Interviewer: The target is large ribosomal subunit protein uL18 from Geobacter metallireducens.

Its sequence is: MSPLAQKKVAHLKRKTRVRKKIRGTTDRPRLNVYKSARHIYAQIIDDVTGVTLVSASTVQDESDALKYTGNVEAAKCVGAMVAKKALEKNITSVVFDRNGFLYHGRVKALADSARENGLSF

The starting minibinder is: PKISFDEAFNLYIKLMVVMQRGPSYKEIKKAYRIVKRLIKKVEEGDEQKHKILARILKRMAKKIKKRIEEAKQ

Computed backbone of the complex, before any changes:
């Protein structure tokens, strides 16, 4: 394949890349993260079956640790909580999906915490 | 009796938050005692998740111990 043909294919893939989904498998499910102004959510999804295996969020998980919902500290708690629930189901290896959000701030804090608390990705 | 994994990990998360929020010296010392006791209880479990949690708790204990020693200076 010529360099020009490869460059043209790369340009077309770039145009559609925003819509491409990261897919997990049964053996390595997808850790999906999404956030709103006040809350952050994490799910581990088996993309083969379409089933959500575990979830954690600043909305769902009531404890003194989650009284503050819109900051980096709360994101670290959600990361630890999703890791806890994953370990209870013997899930340790995931594919991380930032769901189009930038990898910094609350999203990075959640991912770093999940990794520190037993998930591999 | 043994502590459940759920109870142990939830207590760990609570301690993690306390240690991140600028705890007092009294709170740091209390957290250290709780973590040391929790490690002992979690190590009674024989599943992989207990081994992982025990490792996480030992890492926290080392960090807390250093903070206690620094506060004594």
């Amino acid at each position: 394949m010529s360099p020009l043909a490869q460059k043209k294919v790369a340009h077309l893939k770039r145009k559609t890349r925003v819509r491409k989904k990261i897919r997990g498998t049964t053996d390595r499910p997808r850790l999906n993260v999404y956030k709103s102004a006040r809350h952050i959510y994490a799910q581990i999804i088996d993309d083969v079956t379409g089933v959500t295996l575990v979830s954690a969020s600043t909305v769902q998980d009531e404890s003194d640790a989650l009284k503050y919902t819109g900051n980096v500290e709360a994101a670290k708690c959600v990361g630890a909580m999703v890791a806890k629930k994953a370990l209870e189901k013997n899930i340790t290896s995931v594919v991380f999906d930032r769901n189009g959000f930038l990898y910094h701030g609350r999203v990075k804090a959640l991912a770093d915490s999940a990794r520190e608390n037993g998930l591999s990705f | 009796p043994k502590i459940s994994f759920d109870e142990a990990f939830n207590l760990y998360i609570k301690l993690m938050v306390v240690m991140q929020r600028g705890p007092s010296y009294k709170e740091i010392k209390k957290a250290y005692r709780i973590v040391k006791r929790l490690i002992k209880k979690v190590e009674e479990g024989d599943e992989q998740k207990h081994k992982i949690l025990a490792r996480i708790l030992k890492r926290m204990a080392k960090k807390i111990k250093k903070r206690i020693e620094e506060a004594k200076q």

Designer: All the structures and binding changes discussed here are computed predictions, not measurements.

Interviewer: The first variant swaps aspartate 6 to serine in the binder's first helix. Asp6 forms a salt bridge with target Lys84 and sits near target Glu88. What happens?

Designer: The swap is predicted to be highly advantageous, and this variant becomes the parent, the design that further swaps build on. Ser6 hydrogen-bonds to Lys84, so it probably keeps a useful partner while shedding the repulsion from Glu88.

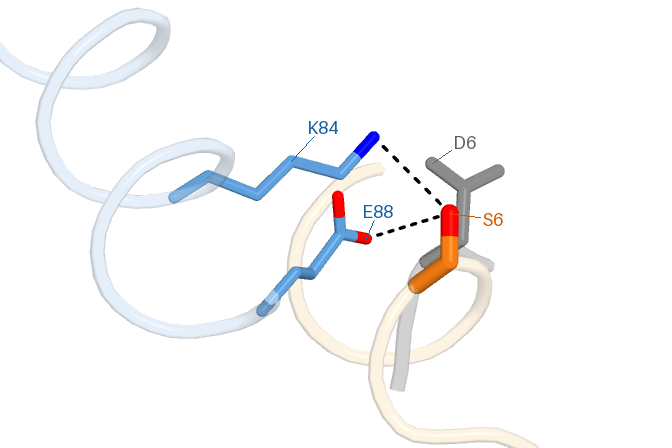
Aspartate 6 to serine beside target Lys84 and Glu88, with the old side chain gray, the new one orange and target residues blue. In every panel, a dashed line is a polar contact in that particular model; a bond that most other predictions lack is treated as absent in the text.

Interviewer: What about tyrosine 12 to alanine with glutamate 44 to lysine? Tyr12, in helix 1, rests against target Asn117 and hydrogen-bonds to it. Glu44, in helix 2, has no lasting target contact.

Designer: The pair is predicted to be severely damaging, and no reliable binding arrangement emerges. Alanine's side chain cannot make that hydrogen bond, a plausible cause, though this variant doesn't separate the swaps.

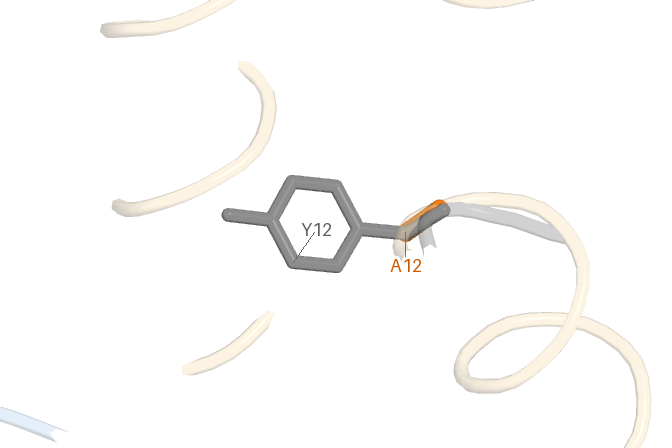
Tyrosine 12 to alanine, with the parent overlaid on the variant's pose.

Interviewer: And arginine 21 to tryptophan? Arg21, in the loop after helix 1, only grazes target Ala65 in this parent.

Designer: That is predicted to be very damaging, leaving the binder's placement uncertain. Losing so light a contact hardly explains it. Perhaps the loop needs arginine's charge or flexibility.

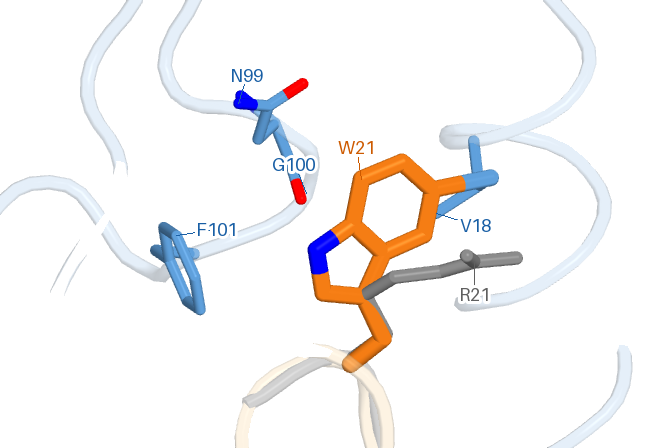
Arginine 21 to tryptophan, with the parent overlaid on the variant's pose and target Val18, Asn99, Gly100 and Phe101 drawn.

Interviewer: Suppose we swap serine 6 to glutamate, replacing the hydroxyl that bonds to target Lys84.

Designer: The prediction is strongly damaging. Glu6 puts negative charge back beside target Glu88, without the bond to Lys84. Binder Ile13, Met16 and Arg59 also lose their packing against target Met81, Ala80 and Glu116, respectively, suggesting that local repulsion unsettles the wider interface.

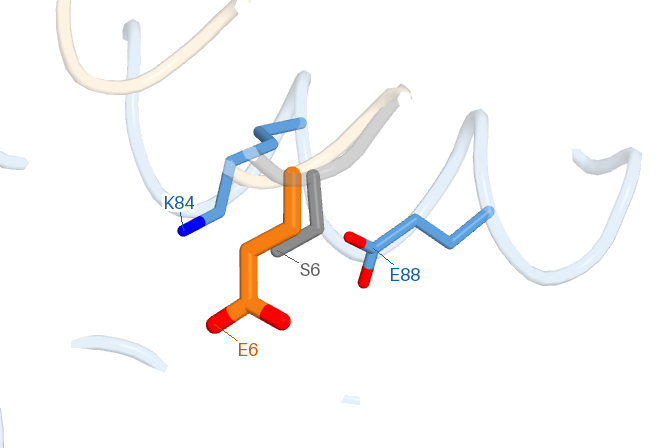
Serine 6 to glutamate, with target Lys84 and Glu88.

Interviewer: Next come serine 6 to asparagine, lysine 49 to aspartate and arginine 59 to histidine. Ser6 bonds to target Lys84. In helix 3, Lys49 leans on target Leu87, while Arg59 lies against target Glu116 and hydrogen-bonds to its backbone.

Designer: Together they are predicted to be heavily damaging, with no dependable pose to inspect. The shorter side chains at 49 and 59 may fail to reach their partners, but no single swap can be blamed.

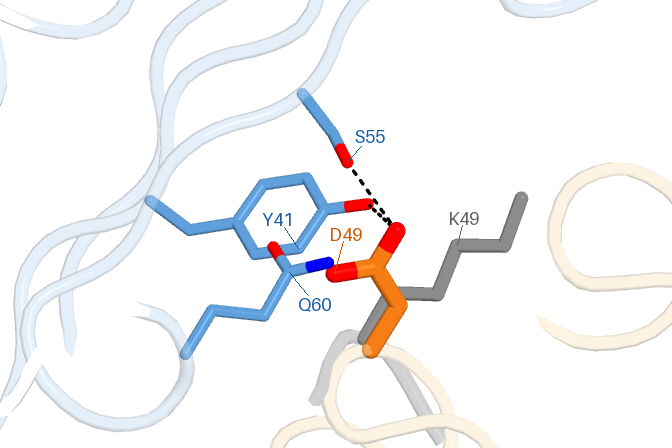
Lysine 49 to aspartate, with the parent overlaid on the variant's pose and target Tyr41, Ser55 and Gln60 drawn.

Interviewer: How about lysine 14 to tyrosine and glutamine 20 to methionine, both in helix 1? Lys14 has no steady partner on the target, and Gln20 just brushes target Glu73 and Lys76.

Designer: This variant is predicted to be advantageous and becomes the parent. Met20 settles against Glu73, while Tyr14 makes no consistent target contact. Methionine may suit the hydrocarbon part of that glutamate's side chain, although an indirect contribution from Tyr14 remains possible.

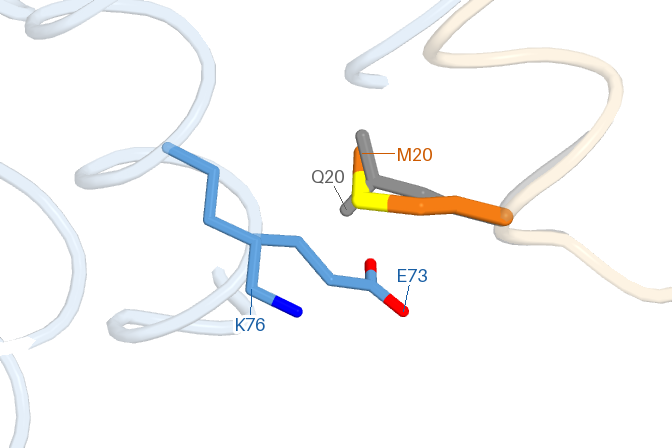
Glutamine 20 to methionine, with target Glu73 and Lys76.

Interviewer: Take isoleucine 13 to tyrosine with isoleucine 56 to asparagine. Ile13, in helix 1, sits against target Ala80 and Met81, and Ile56, in helix 3, against target Asn117.

Designer: A large damaging effect is predicted, and the binding geometry is uncertain. Tyrosine may be too bulky for that patch, and asparagine gives up nonpolar surface. Either or both could be responsible.

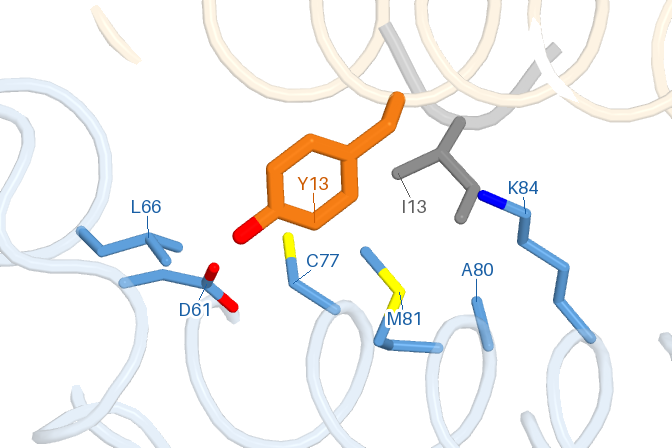
Isoleucine 13 to tyrosine, with target Asp61, Leu66, Cys77, Ala80, Met81 and Lys84.

Interviewer: And phenylalanine 5 to valine with isoleucine 56 to aspartate? Phe5, early in helix 1, covers target Leu87 and Glu88, while Ile56 meets target Asn117.

Designer: These too are predicted to be severely damaging, without a trustworthy pose. Valine lacks the ring's reach, and burying an aspartate is usually costly, so both could weaken the packing.

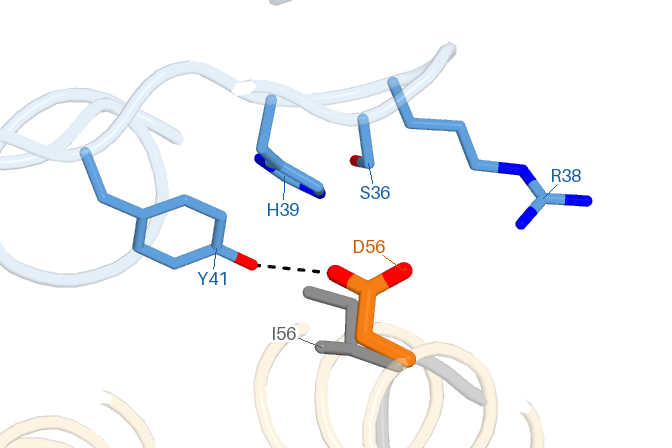
Isoleucine 56 to aspartate, with the parent overlaid on the variant's pose and target Ser36, Arg38, His39 and Tyr41 drawn.

Interviewer: What does tyrosine 12 to asparagine do alone? Tyr12 offers target Asn117 both packing and a hydrogen bond.

Designer: It is predicted to be tolerated, with little change, so the parent stays. Asn12 keeps the hydrogen bond, and binder Phe9 now rests on Asn117. Binder Ser6 loses a bond it has to target Glu88 in the parent, and Arg59 loses its packing on target Glu116. The polar contact at 12 seems to matter more than the ring.

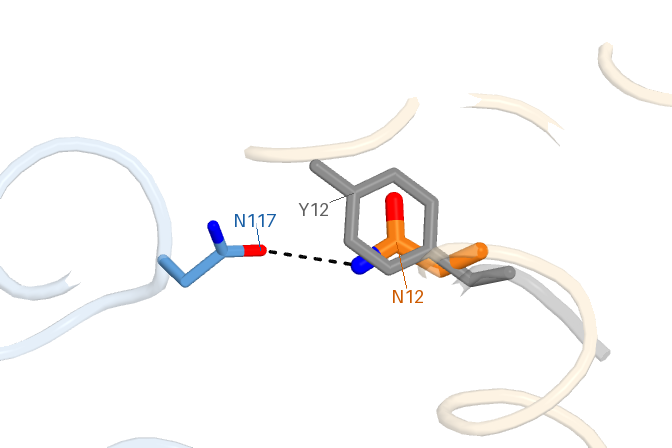
Tyrosine 12 to asparagine, with target Asn117.

Interviewer: Now tyrosine 12 to histidine with arginine 21 to lysine. Tyr12 engages target Asn117, and in this parent Arg21 lies against target Tyr68 and hydrogen-bonds to it.

Designer: Predicted binding is about level, so the pair is tolerated but not carried forward. His12 bonds to Asn117, and Lys21 to the backbone of target Ala65. Again binder Phe9 gains packing on Asn117 while Arg59 loses it on target Glu116. Each swap probably preserves the useful chemistry: hydrogen bonding at 12 and positive charge at 21.

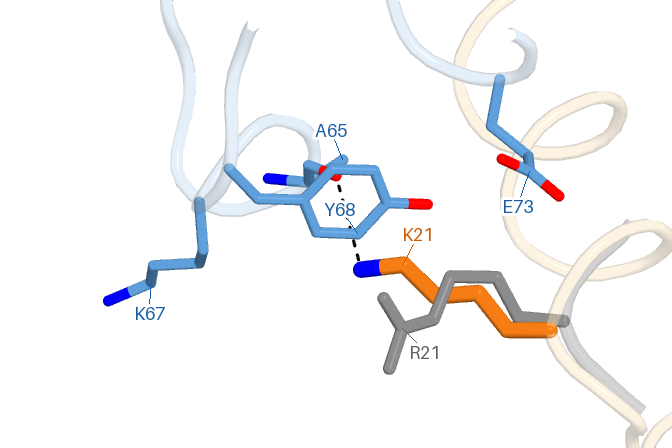
Arginine 21 to lysine, with target Ala65, Lys67, Tyr68 and Glu73.

Interviewer: What of lysine 41 to leucine and glutamate 44 to lysine? Both sit in helix 2, without steady target contacts.

Designer: They are predicted to be slightly damaging. Neither new residue engages the target, though binder Val17 picks up target Thr69 and binder Arg21 stops packing against target Tyr68. Those shifts offer no clear explanation.

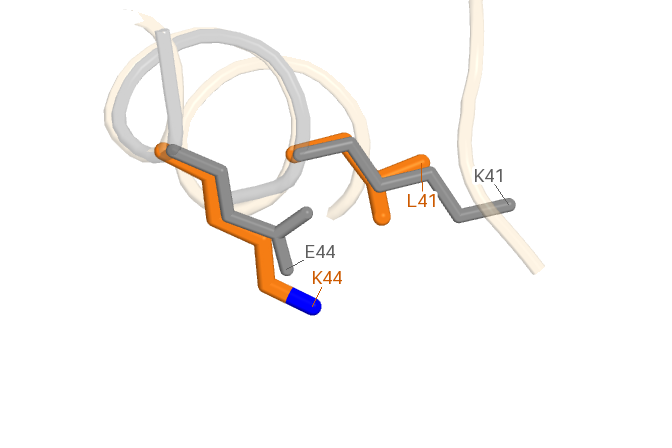
Lysine 41 to leucine and glutamate 44 to lysine on the binder.

Interviewer: Consider isoleucine 28 to methionine and valine 35 to threonine in helix 2, plus methionine 60 to arginine in helix 3. None consistently touches the target.

Designer: The set is predicted to be tolerated, with no real gain, and the parent stands. The new residues also lack target partners. Binder Arg21 gains packing against target Glu73, while Arg59 loses it against target Glu116.

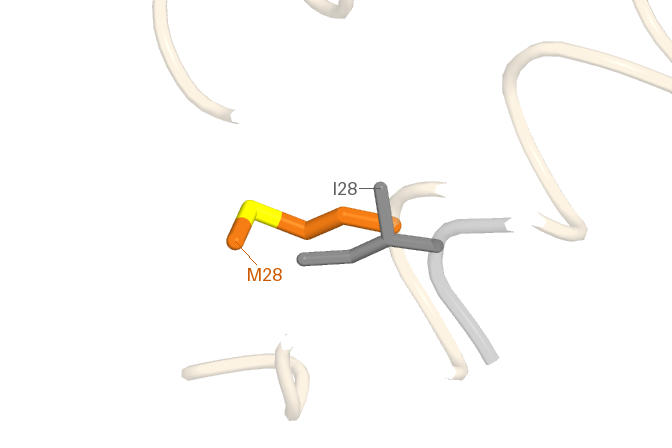
Isoleucine 28 to methionine on the binder.

Interviewer: And lysine 30 to arginine, another helix 2 position with no regular target contact?

Designer: The prediction is essentially unchanged, so the swap is tolerated but not kept. Arg30 finds no target partner, and binder Arg21 loses its packing against target Tyr68. Keeping the same charge away from the interface probably alters little.

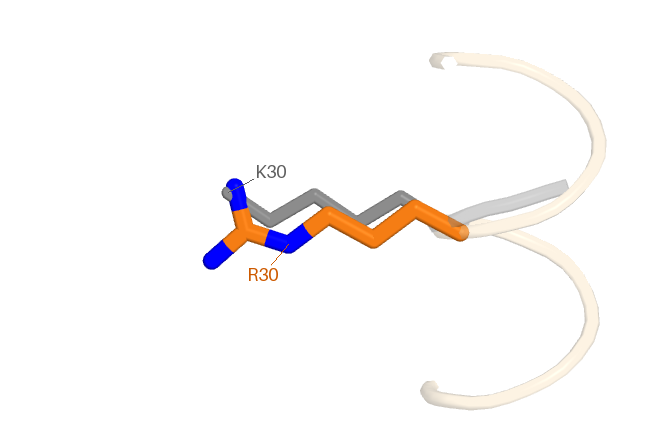
Lysine 30 to arginine on the binder.

Interviewer: Back in the loop, how does arginine 21 to tyrosine fare, given arginine's packing and hydrogen bond with target Tyr68?

Designer: It is predicted to be damaging. Tyr21 lies against target Thr69 and Glu73 and bonds to the backbone of target Gly70, and binder Val17 also reaches Thr69. These contacts apparently fail to replace what a flexible, positive side chain offers near Glu73.

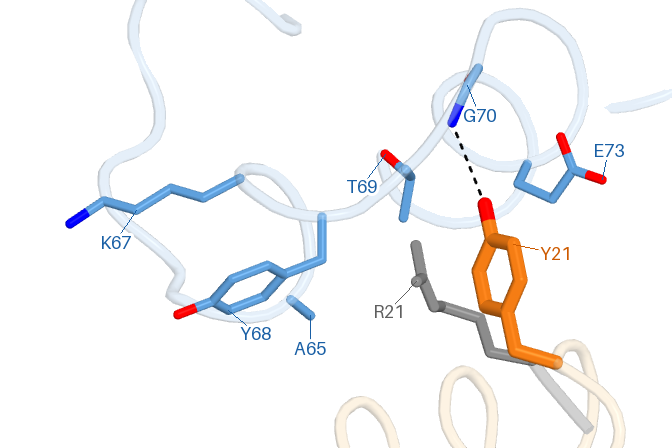
Arginine 21 to tyrosine, with target Ala65, Lys67, Tyr68, Thr69, Gly70 and Glu73.

Interviewer: Next are lysine 2 to serine in the opening loop, valine 35 to threonine in helix 2 and lysine 51 to arginine in helix 3. None has a lasting target contact.

Designer: The combination is predicted to be advantageous, and all three pass into the new parent. The new residues make no steady target contacts either, so the interface doesn't explain the gain, and no one swap earns the credit.

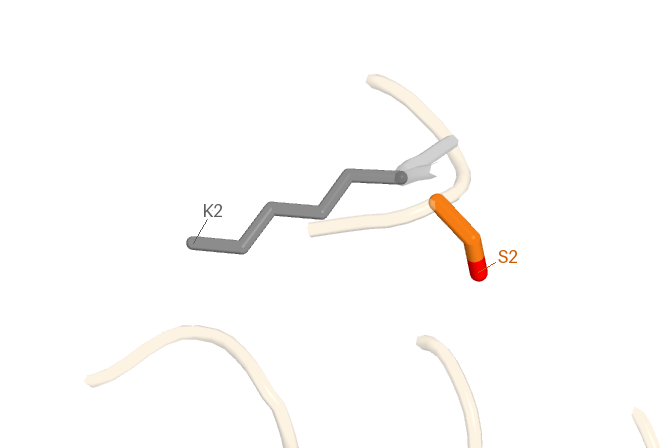
Lysine 2 to serine on the binder.

Interviewer: What about valine 17 to leucine with methionine 20 to asparagine? In helix 1, Val17 touches target Ala65, and Met20 now lies across target Glu73 and Lys76.

Designer: That variant is predicted to be highly damaging. Leu17 still meets Ala65, but Asn20 only skims Glu73. Binder Met16 loses target Cys77 and Ala80, and Ser6 loses its bond to target Glu88, although Arg21 gains one to the backbone of target Tyr68. Extra bulk at 17, less reach at 20, or both may shift how the helix sits.

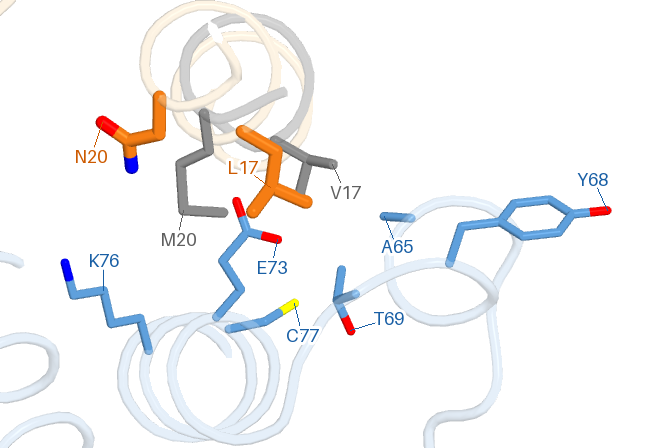
Valine 17 to leucine and methionine 20 to asparagine, with target Ala65, Tyr68, Thr69, Glu73, Lys76 and Cys77.

Interviewer: Suppose arginine 21 to lysine comes with glutamate 44 to lysine. Here Arg21 lightly touches target Tyr68, and Glu44 has no target partner.

Designer: The pair is predicted to be tolerated, roughly matching the parent without replacing it. Lys21 rests on Tyr68, Lys44 stays off the target, and binder Arg59 loses its packing on target Glu116. Tolerance of Lys44 here suggests that Ala12 is the main problem in their earlier pairing.

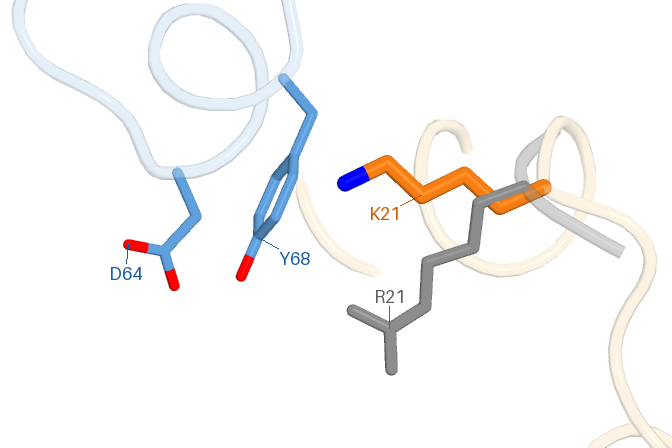
Arginine 21 to lysine, with target Asp64 and Tyr68.

Interviewer: And arginine 21 to isoleucine, starting from that same light contact with target Tyr68?

Designer: The predicted effect is damaging, so the parent is retained. Ile21 does sit against Tyr68, as lysine does, which suggests that charge or flexibility matters more here than packing alone.

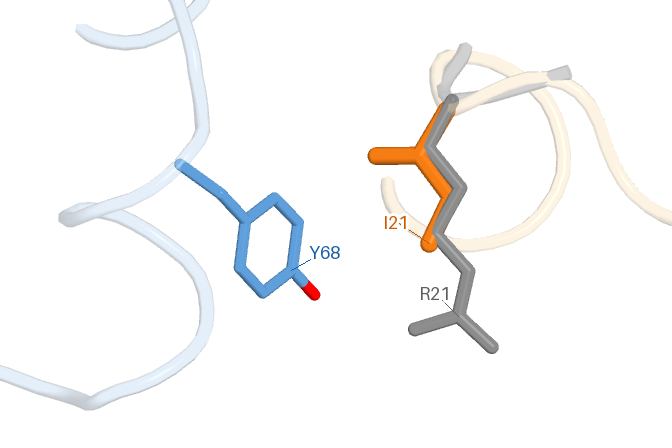
Arginine 21 to isoleucine, with target Tyr68.

Interviewer: Which design comes out best overall?

Designer: The current parent: PSISFSEAFNLYIYLMVVMMRGPSYKEIKKAYRITKRLIKKVEEGDEQKHRILARILKRMAKKIKKRIEEAKQ

It carries lysine 2 to serine, aspartate 6 to serine, lysine 14 to tyrosine, glutamine 20 to methionine, valine 35 to threonine and lysine 51 to arginine. Together these are predicted to be highly advantageous over the start, and the interface is modelled with confidence.

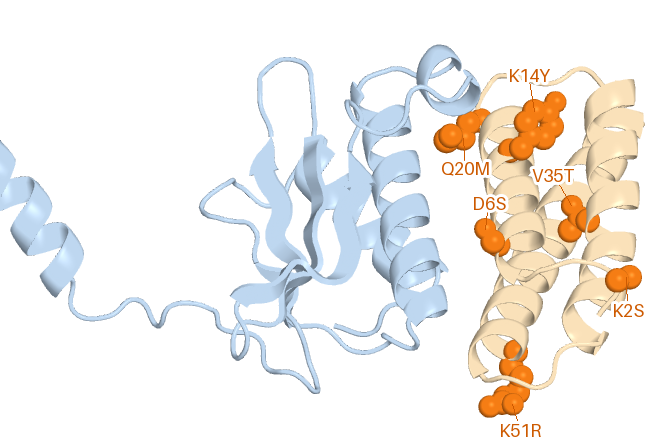
The whole final complex, with the target pale blue, the binder pale orange and side chains that differ from the start as orange spheres.

Interviewer: So what does this target want from a binder?

Designer: The predictions favor a largely nonpolar face on helix 1. Binder Phe5 covers target Leu87 and Glu88, Phe9 meets target Lys84, Ile13 and Met16 share target Cys77, Ala80 and Met81, Val17 touches target Ala65, and Met20 spans target Glu73 and Lys76. From helix 3, Lys49 and Ile52 meet target Leu87, Ile56 meets target Asn117, and the long Arg59 reaches target Glu116.

Among the binder's polar positions, they favor a small, neutral serine at 6, bonding to target Lys84 and Glu88, with Asn10 also bonding to that lysine. Position 12 appears to need a hydrogen-bonding partner for target Asn117, whether tyrosine, asparagine or histidine. Position 21 suits arginine or lysine.

They disfavor negative charge at 6 and aromatic or branched nonpolar residues at 21. They also caution against shrinking 5, 12, 20, 49 or 59, enlarging 13 or 17, and making 56 polar, though those warnings rest on combined swaps.